Scientist: The target is FlgN protein from Thermoactinomycetaceae. Its site is mostly helical, mixing hydrophobic, polar and charged side chains.

Target sequence: MVQITLADAIVLRNQIAKRIQELIADRNQVAYVTAPKGEKYDAPAQTVDELSGQLDRVRTQYLQLDYLIHQANVQHTIQWKDQLHSIVTAIELAKQMRGEISALKKFATSDKQSYRSDYGSDTMMITHAQFEPSTYKEKTLQISKQVNRLSSLIEAKNHEIKLHFPEATDYLADE

Starting minibinder: SRFKRFIRKLREKHKNDPEVLDVLDFFEEEYDKLGASEETDKEMIHRVIVRMYQQFGDPQAYFLL

Here is the predicted structure of the unmutated complex.
């Protein structure tokens, strides 16, 4: 019985995707032969149909593994700040926190007031920040620490979760 | 090393994405702490591939190996 970790499954799915691209390229290499008119030519070692059959099988394995990965991301949870989150939700939360870090970094580096002069006018324009920039440096640091902790919890969970994907051995054995 | 070549290719692919570059900096620092070896390269490449999917939704990092 073949069990792999969720972390291994994600890498294996990428390996299968690469195998799909290689099979597409192999099929393209044998799709046409050019020879002088009236002369014989050697048939390729593998036919288009044979490579298409291999491609169909590997694409099906991709779909099966991809489903198992998504299923695991929905079904398994981590605890964060006294709440349970699915892995898929925890990943989205980390993404939202990193997006917030980017926004708050821009606030932290803003001037409280900035000046701009207009053409053909004696009027100086002033842009007023509607927040205190100095408080956002600390806020950014705290959220960065939190998202690093959350990302570490997700990684630990990826290595704990096991998936049943028996066709992994058939794929790795098909050199 | 294989890890360093992989990271270089990934940096070029994402050269305009500072969030990705920050993550790659983190992994390069972690790699330097662990010391180069065939096993360390495999493990760290594995971690980066998983992180690229889970943080950025990018399953394509493996193609740069």
């Amino acid at each position: 019985m073949v069990q792999i970790t969720l972390a291994d499954a994600i890498v294996l799915r990428n390996q299968i995707a690469k195998r799909i691209q290689e099979l597409i390229a192999d099929r393209n290499q044998v799709a046409y032969v050019t020879a002088p008119k009236g002369e014989k030519y050697d048939a390729p070692a593998q036919t288009v149909d044979e490579l298409s059959g291999q491609l169909d099988r590997v694409r099906t394995q991709y779909l099966q593994l991809d489903y198992l990965i998504h299923q695991a991301n929905v079904q398994h949870t981590i605890q964060w700040k006294d709440q349970l989150h699915s892995i898929v939700t925890a990943i989205e939360l980390a993404k939202q926190m990193r997006g917030e870090i980017s926004a708050l970094k821009k606030f932290a580096t803003s001037d409280k007031q900035s000046y701009r002069s207009d053409y053909g006018s004696d009027t100086m324009m002033i842009t007023h920040a509607q927040f205190e920039p100095s408080t956002y440096k600390e806020k950014t640091l705290q959220i960065s620490k939190q998202v690093n902790r959350l990302s570490s919890l997700i990684e630990a969970k990826n290595h704990e979760i096991k998936l049943h994907f028996p066709e992994a051995t058939d794929y790795l054995a098909d050199e | 090393s294989r890890f360093k070549r992989f990271i270089r290719k990934l940096r070029e692919k994402h050269k305009n994405d500072p969030e990705v570059l920050d993550v790659l900096d983190f992994f390069e620092e972690e790699y330097d702490k662990l010391g180069a070896s065939e096993e360390t390269d495999k493990e760290m490449i594995h971690r980066v591939i998983v992180r690229m999917y889970q943080q950025f939704g990018d399953p394509q990092a493996y193609f740069l190996l």

Colleague: Every structure and binding outcome we discuss is computed, not measured. Each trial makes replacements in the template, the best binder so far.

Scientist: What happens with Glu19 to Tyr, Ile49 to Phe and Leu65 to Glu?

Colleague: The calculation disfavors them. Originally, binder Glu19 hydrogen-bonds to target Ser102, Ile49 rests on target Val11, and Leu65 grazes target Lys18. The variant cannot be placed reliably, so contacts offer no explanation.

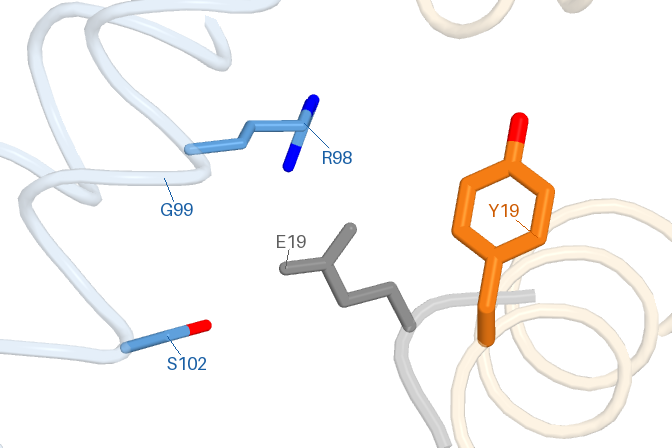
Glu19 to Tyr, overlaid on the template's pose near target Arg98 and Ser102, with the old side chain gray, the new orange and target residues blue. Each close-up shows one of several predicted models, with close polar atoms joined by dashes; only those that persist from model to model count as bonds in the text.

Scientist: And His46 to Gln with Gln55 to Glu?

Colleague: This pair is predicted to bind far better and becomes the template. Both lie in binder helix 3. Gln46 keeps contact with target Asp8 and Val11 but loses Ala7. Where Gln55 simply leaned on target Arg98, Glu55 forms a salt bridge and also reaches target Ser151 and Ala94. Charge pairing plausibly helps, though neither replacement is isolated here.

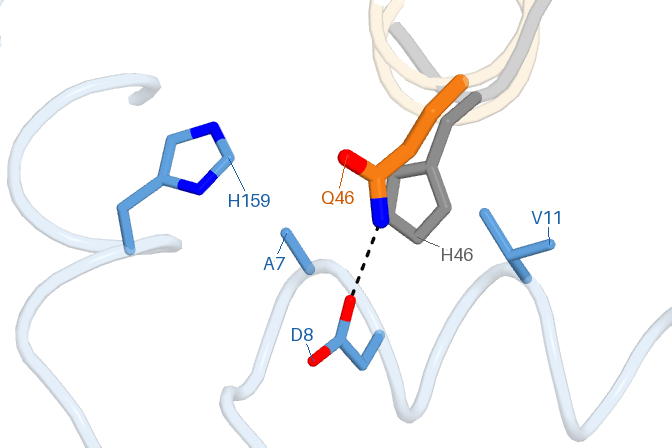
His46 to Gln beside target Ala7, Asp8 and Val11.

Scientist: What about Gln46 to His, Tyr53 to Glu and Gln60 to Met?

Colleague: They are favored by the calculation and carried forward. Binder Glu53 turns tyrosine's hydrogen bond with target Arg13 into a salt bridge and hydrogen-bonds to target Asn14. His46 regains target Ala7, while binder position 60 has no lasting contact either way. The credit cannot be divided.

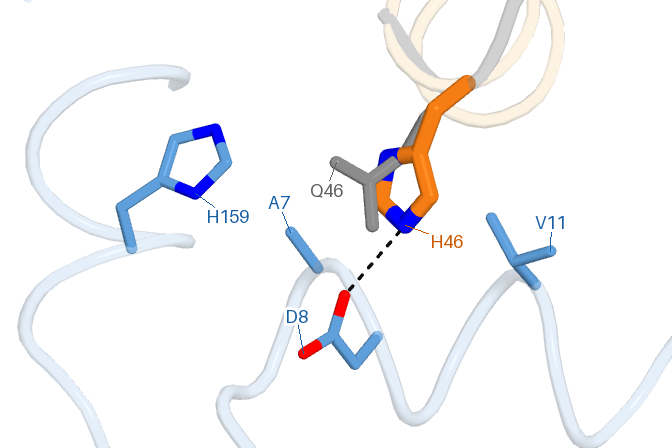
Gln46 to His beside target Ala7, Asp8 and Val11.

Scientist: Glu19 to Asp, Glu53 to Lys and Phe63 to Val?

Colleague: Predicted binding is far worse. Binder Asp19 loses the hydrogen bond to target Ser102, Lys53 forfeits the bridge to target Arg13, and Val63 abandons the ring's contacts with target Ala17, Lys18 and Gln21. Shortening and charge reversal may both hurt.

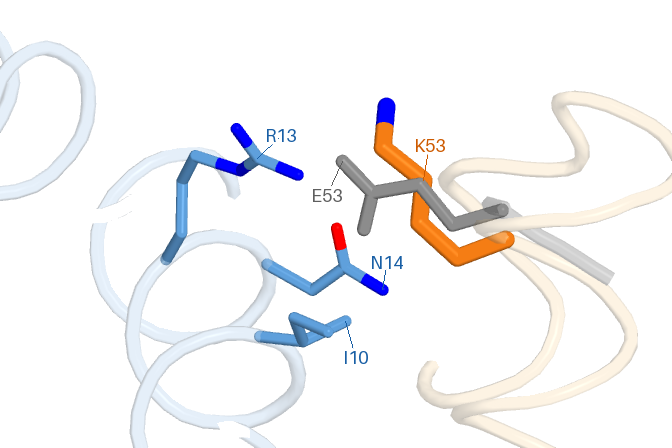
Glu53 to Lys near target Ile10, Arg13 and Asn14.

Scientist: How do Phe56 to Leu and Tyr62 to Val fare?

Colleague: The prediction is about level, so the template stays. Binder Leu56 only brushes target Arg98, where phenylalanine packed. In binder helix 4, Tyr62 covers target Val11, Asn14, Gln15 and Lys18, while valine retains only Asn14. These losses leave the tie unexplained.

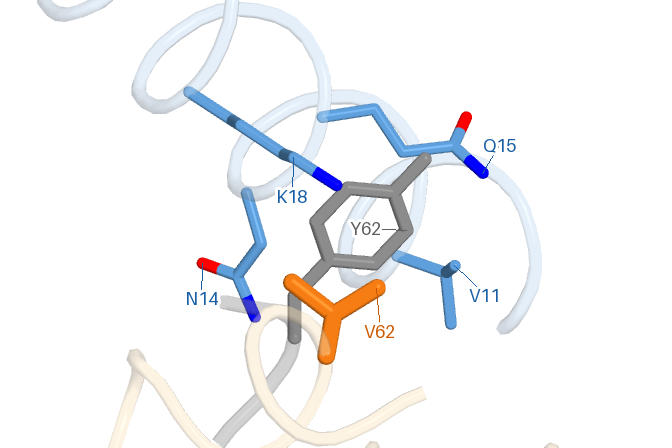
Tyr62 to Val with target Val11, Asn14, Gln15 and Lys18.

Scientist: Val50 to Thr with Tyr62 to Ile?

Colleague: That variant is predicted to bind worse. Binder Thr50 still meets target Ala7 and Ile10, but brings a hydroxyl to a greasy patch. Ile62 loses target Val11 and Lys18. Since valine was tolerated at binder position 62, I suspect the threonine, without proof.

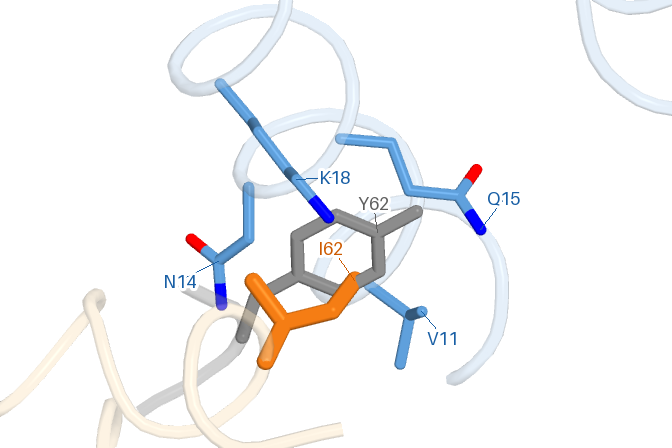
Tyr62 to Ile with target Val11, Asn14, Gln15 and Lys18.

Scientist: What does Glu55 to Ser do?

Colleague: It is strongly disfavored by the calculation. No dependable pose emerges, but a short, neutral serine presumably cannot replace glutamate's salt bridge to target Arg98.

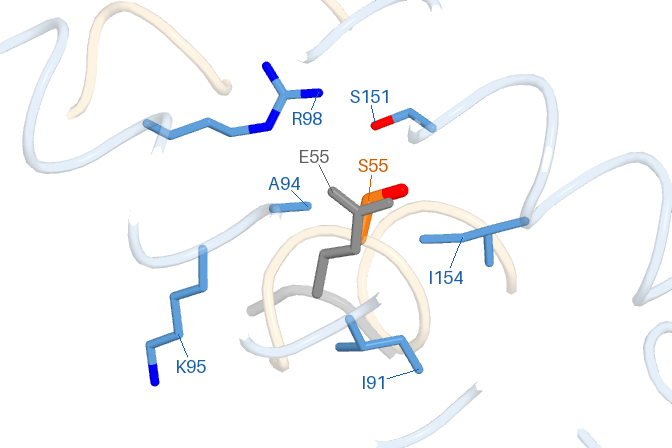
Glu55 to Ser near target Ala94, Arg98 and Ser151.

Scientist: And the trial of Glu19 to Trp, Asp22 to Glu and Pro59 to Val?

Colleague: The calculation has no real preference, and the template stands. Binder Trp19 adds packing against target Ile101, Glu22 loses aspartate's bridge to target Lys105, and Val59 loses a backbone hydrogen bond to target Asn14. Gains and losses may cancel.

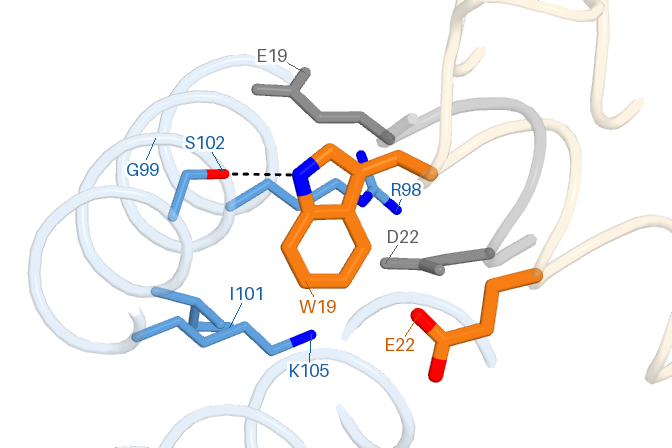
Glu19 to Trp and Asp22 to Glu near target Ile101, Ser102 and Lys105.

Scientist: Val23 to Phe?

Colleague: Predicted binding gets worse. In binder helix 2, valine sits against target Arg98, whereas phenylalanine finds no stable partner. Binder His46 and Glu53 also lose contacts, suggesting that the bulky ring disturbs the wider fit.

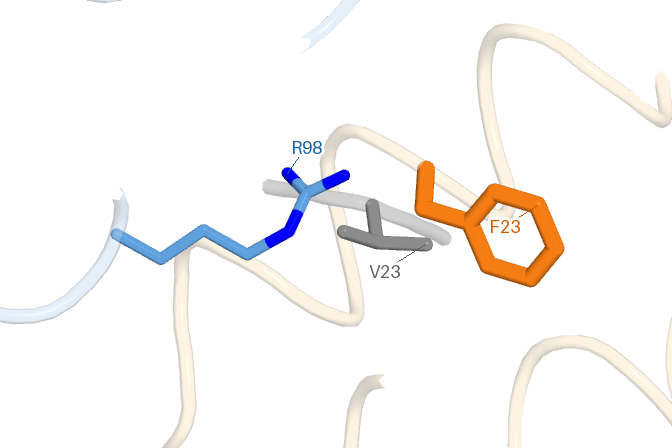
Val23 to Phe beside target Arg98.

Scientist: How about Phe56 to Gln?

Colleague: It is predicted to bind about as well, leaving the template unchanged. Glutamine hardly reaches target Arg98, so, as with leucine, the ring's packing there seems dispensable.

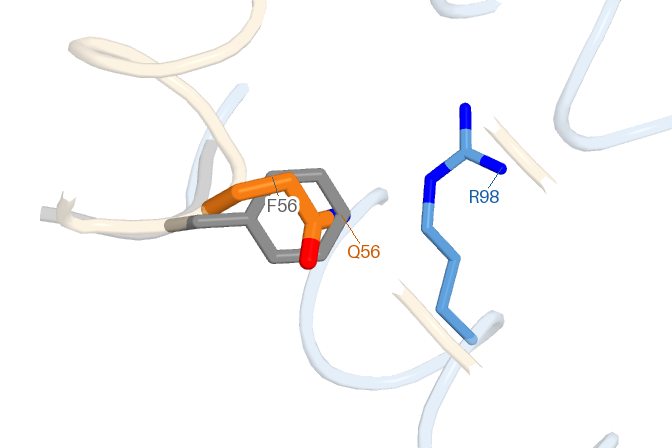
Phe56 to Gln beside target Arg98.

Scientist: And Pro59 to Asp?

Colleague: The calculation favors it, making it the template. This binder loop position loses its backbone hydrogen bond to target Asn14. Elsewhere, binder Glu19 trades target Arg98 for Ile101 and a bridge to Lys105, binder Glu55 regains target Ala94, and binder His46 loses target Ala7 and Asp8. Removing proline may let the helices settle differently, but the local contacts don't explain the gain.

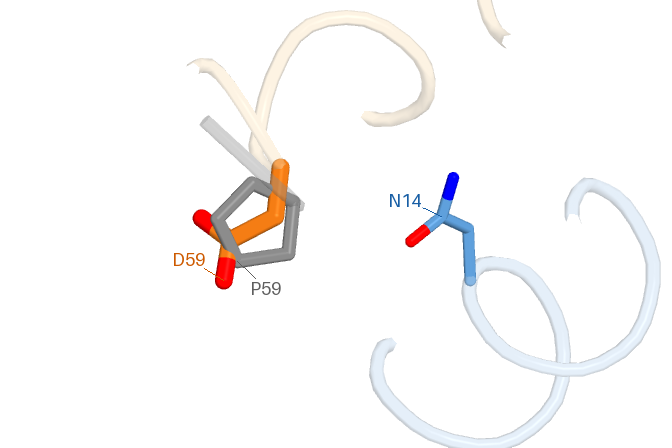
Pro59 to Asp beside target Asn14.

Scientist: Lys42 to Arg with Glu55 to Phe?

Colleague: Together they are predicted to bind much worse. Binder Arg42 turns packing on target Glu175 into a salt bridge. Phe55 lies against target Ile91, Ala94 and Ile154 but gives up the bonds to Arg98 and Ser151. Hydrophobic contact seems a poor substitute, consistent with the serine trial.

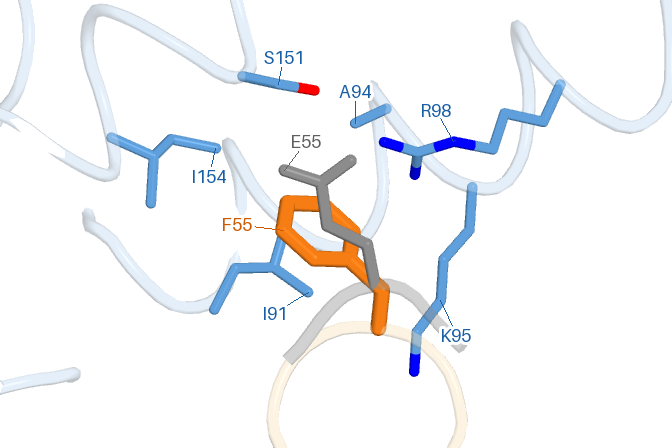
Glu55 to Phe among target Ile91, Ala94, Arg98 and Ile154.

Scientist: What comes of Glu19 to Phe and Tyr62 to Thr?

Colleague: They are heavily disfavored by the calculation. Binder Phe19 contacts target Arg98, Ile101 and Ser102 but cannot bridge to Lys105, and binder Thr62 loses all of tyrosine's packing. The binder also shifts, so blame is hard to assign.

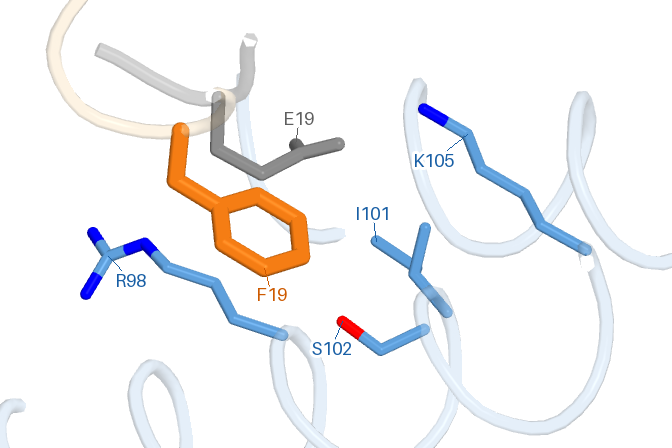
Glu19 to Phe near target Arg98, Ile101, Ser102 and Lys105.

Scientist: Glu43 to Lys, Arg51 to Leu and Glu53 to Tyr?

Colleague: Much worse binding is predicted. Binder position 43 has no lasting contact either way. Leu51 removes a positive charge near target Arg98 but sacrifices the bridge to target Glu155. Tyr53 swaps the bridge to target Arg13 for packing and a hydrogen bond. The lost charge pairs are likely contributors.

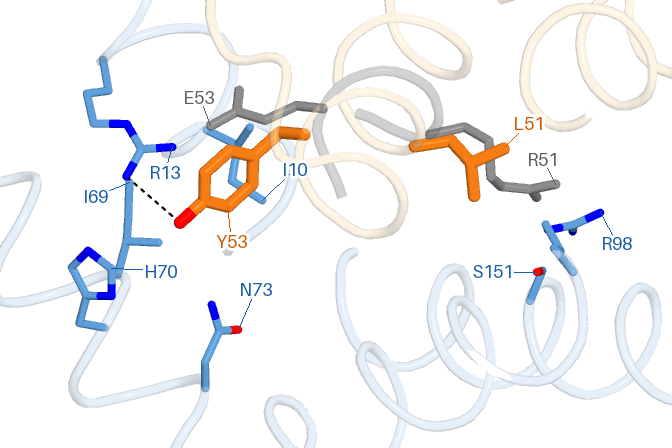
Glu53 to Tyr and Arg51 to Leu with target Ile10, Arg13, Arg98 and Ser151.

Scientist: And Glu53 to Tyr with Glu55 to Asp?

Colleague: The calculation strongly disfavors the pair, and its placement is uncertain. The template's glutamates bridge to target Arg13 and Arg98. Tyrosine lacks the charge and aspartate may lack the reach, but their effects aren't separated.

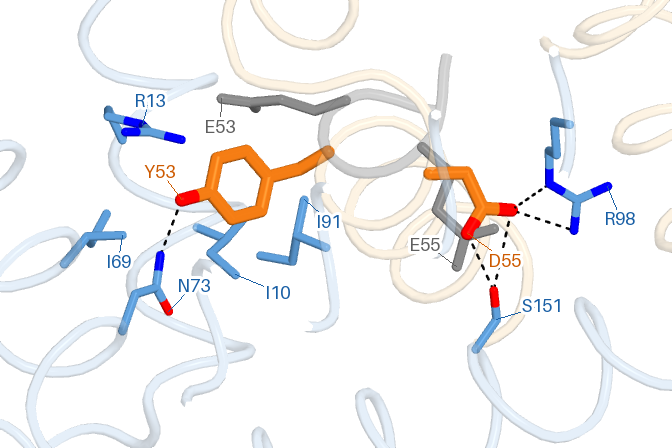
Glu55 to Asp and Glu53 to Tyr with target Arg13, Arg98 and Ser151.

Scientist: What about Glu19 to Tyr alone?

Colleague: It is predicted to bind far worse. Tyrosine lies along target Ile101, Ser102 and Lys105 and hydrogen-bonds to that isoleucine's backbone, yet the salt bridge to the lysine disappears. In this template, charge appears to matter more than added packing.

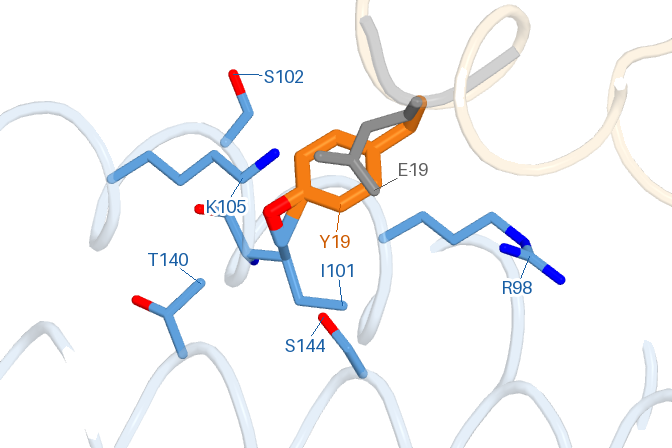
Glu19 to Tyr near target Ile101, Ser102 and Lys105.

Scientist: Which design comes out best overall?

Colleague: The one carrying Tyr53 to Glu, Gln55 to Glu, Pro59 to Asp and Gln60 to Met. It is predicted to bind far better than the start, with a confidently modelled interface.

Final sequence: SRFKRFIRKLREKHKNDPEVLDVLDFFEEEYDKLGASEETDKEMIHRVIVRMEQEFGDDMAYFLL

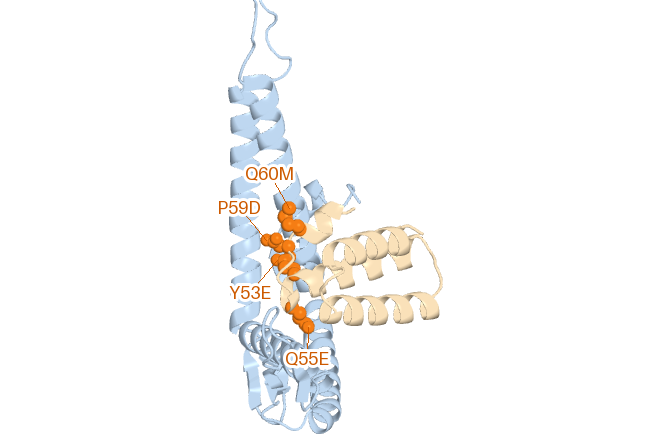
The final complex, target pale blue and binder pale orange, with side chains that differ from the start as orange spheres.

Scientist: So what does this target want from a binder?

Colleague: The predictions favor acids facing its basic residues. Binder Glu55 against target Arg98 is the clearest case, along with Glu19 against target Lys105. Grouped replacements also support binder Glu53 against target Arg13 and, with the charges reversed, Arg51 against target Glu155.

On the binder, they favor aspartate over proline at 59 and compact valine over phenylalanine at 23. Hydrophobic Val50 and Phe63 look worth keeping, though neither is changed alone. Position 56 is permissive, and 62 tolerates valine in one pairing.

They argue against serine at binder position 55, tyrosine at 19 and, less directly, removing or reversing the charge at 53. Trading a salt bridge for aromatic packing is generally disfavored here.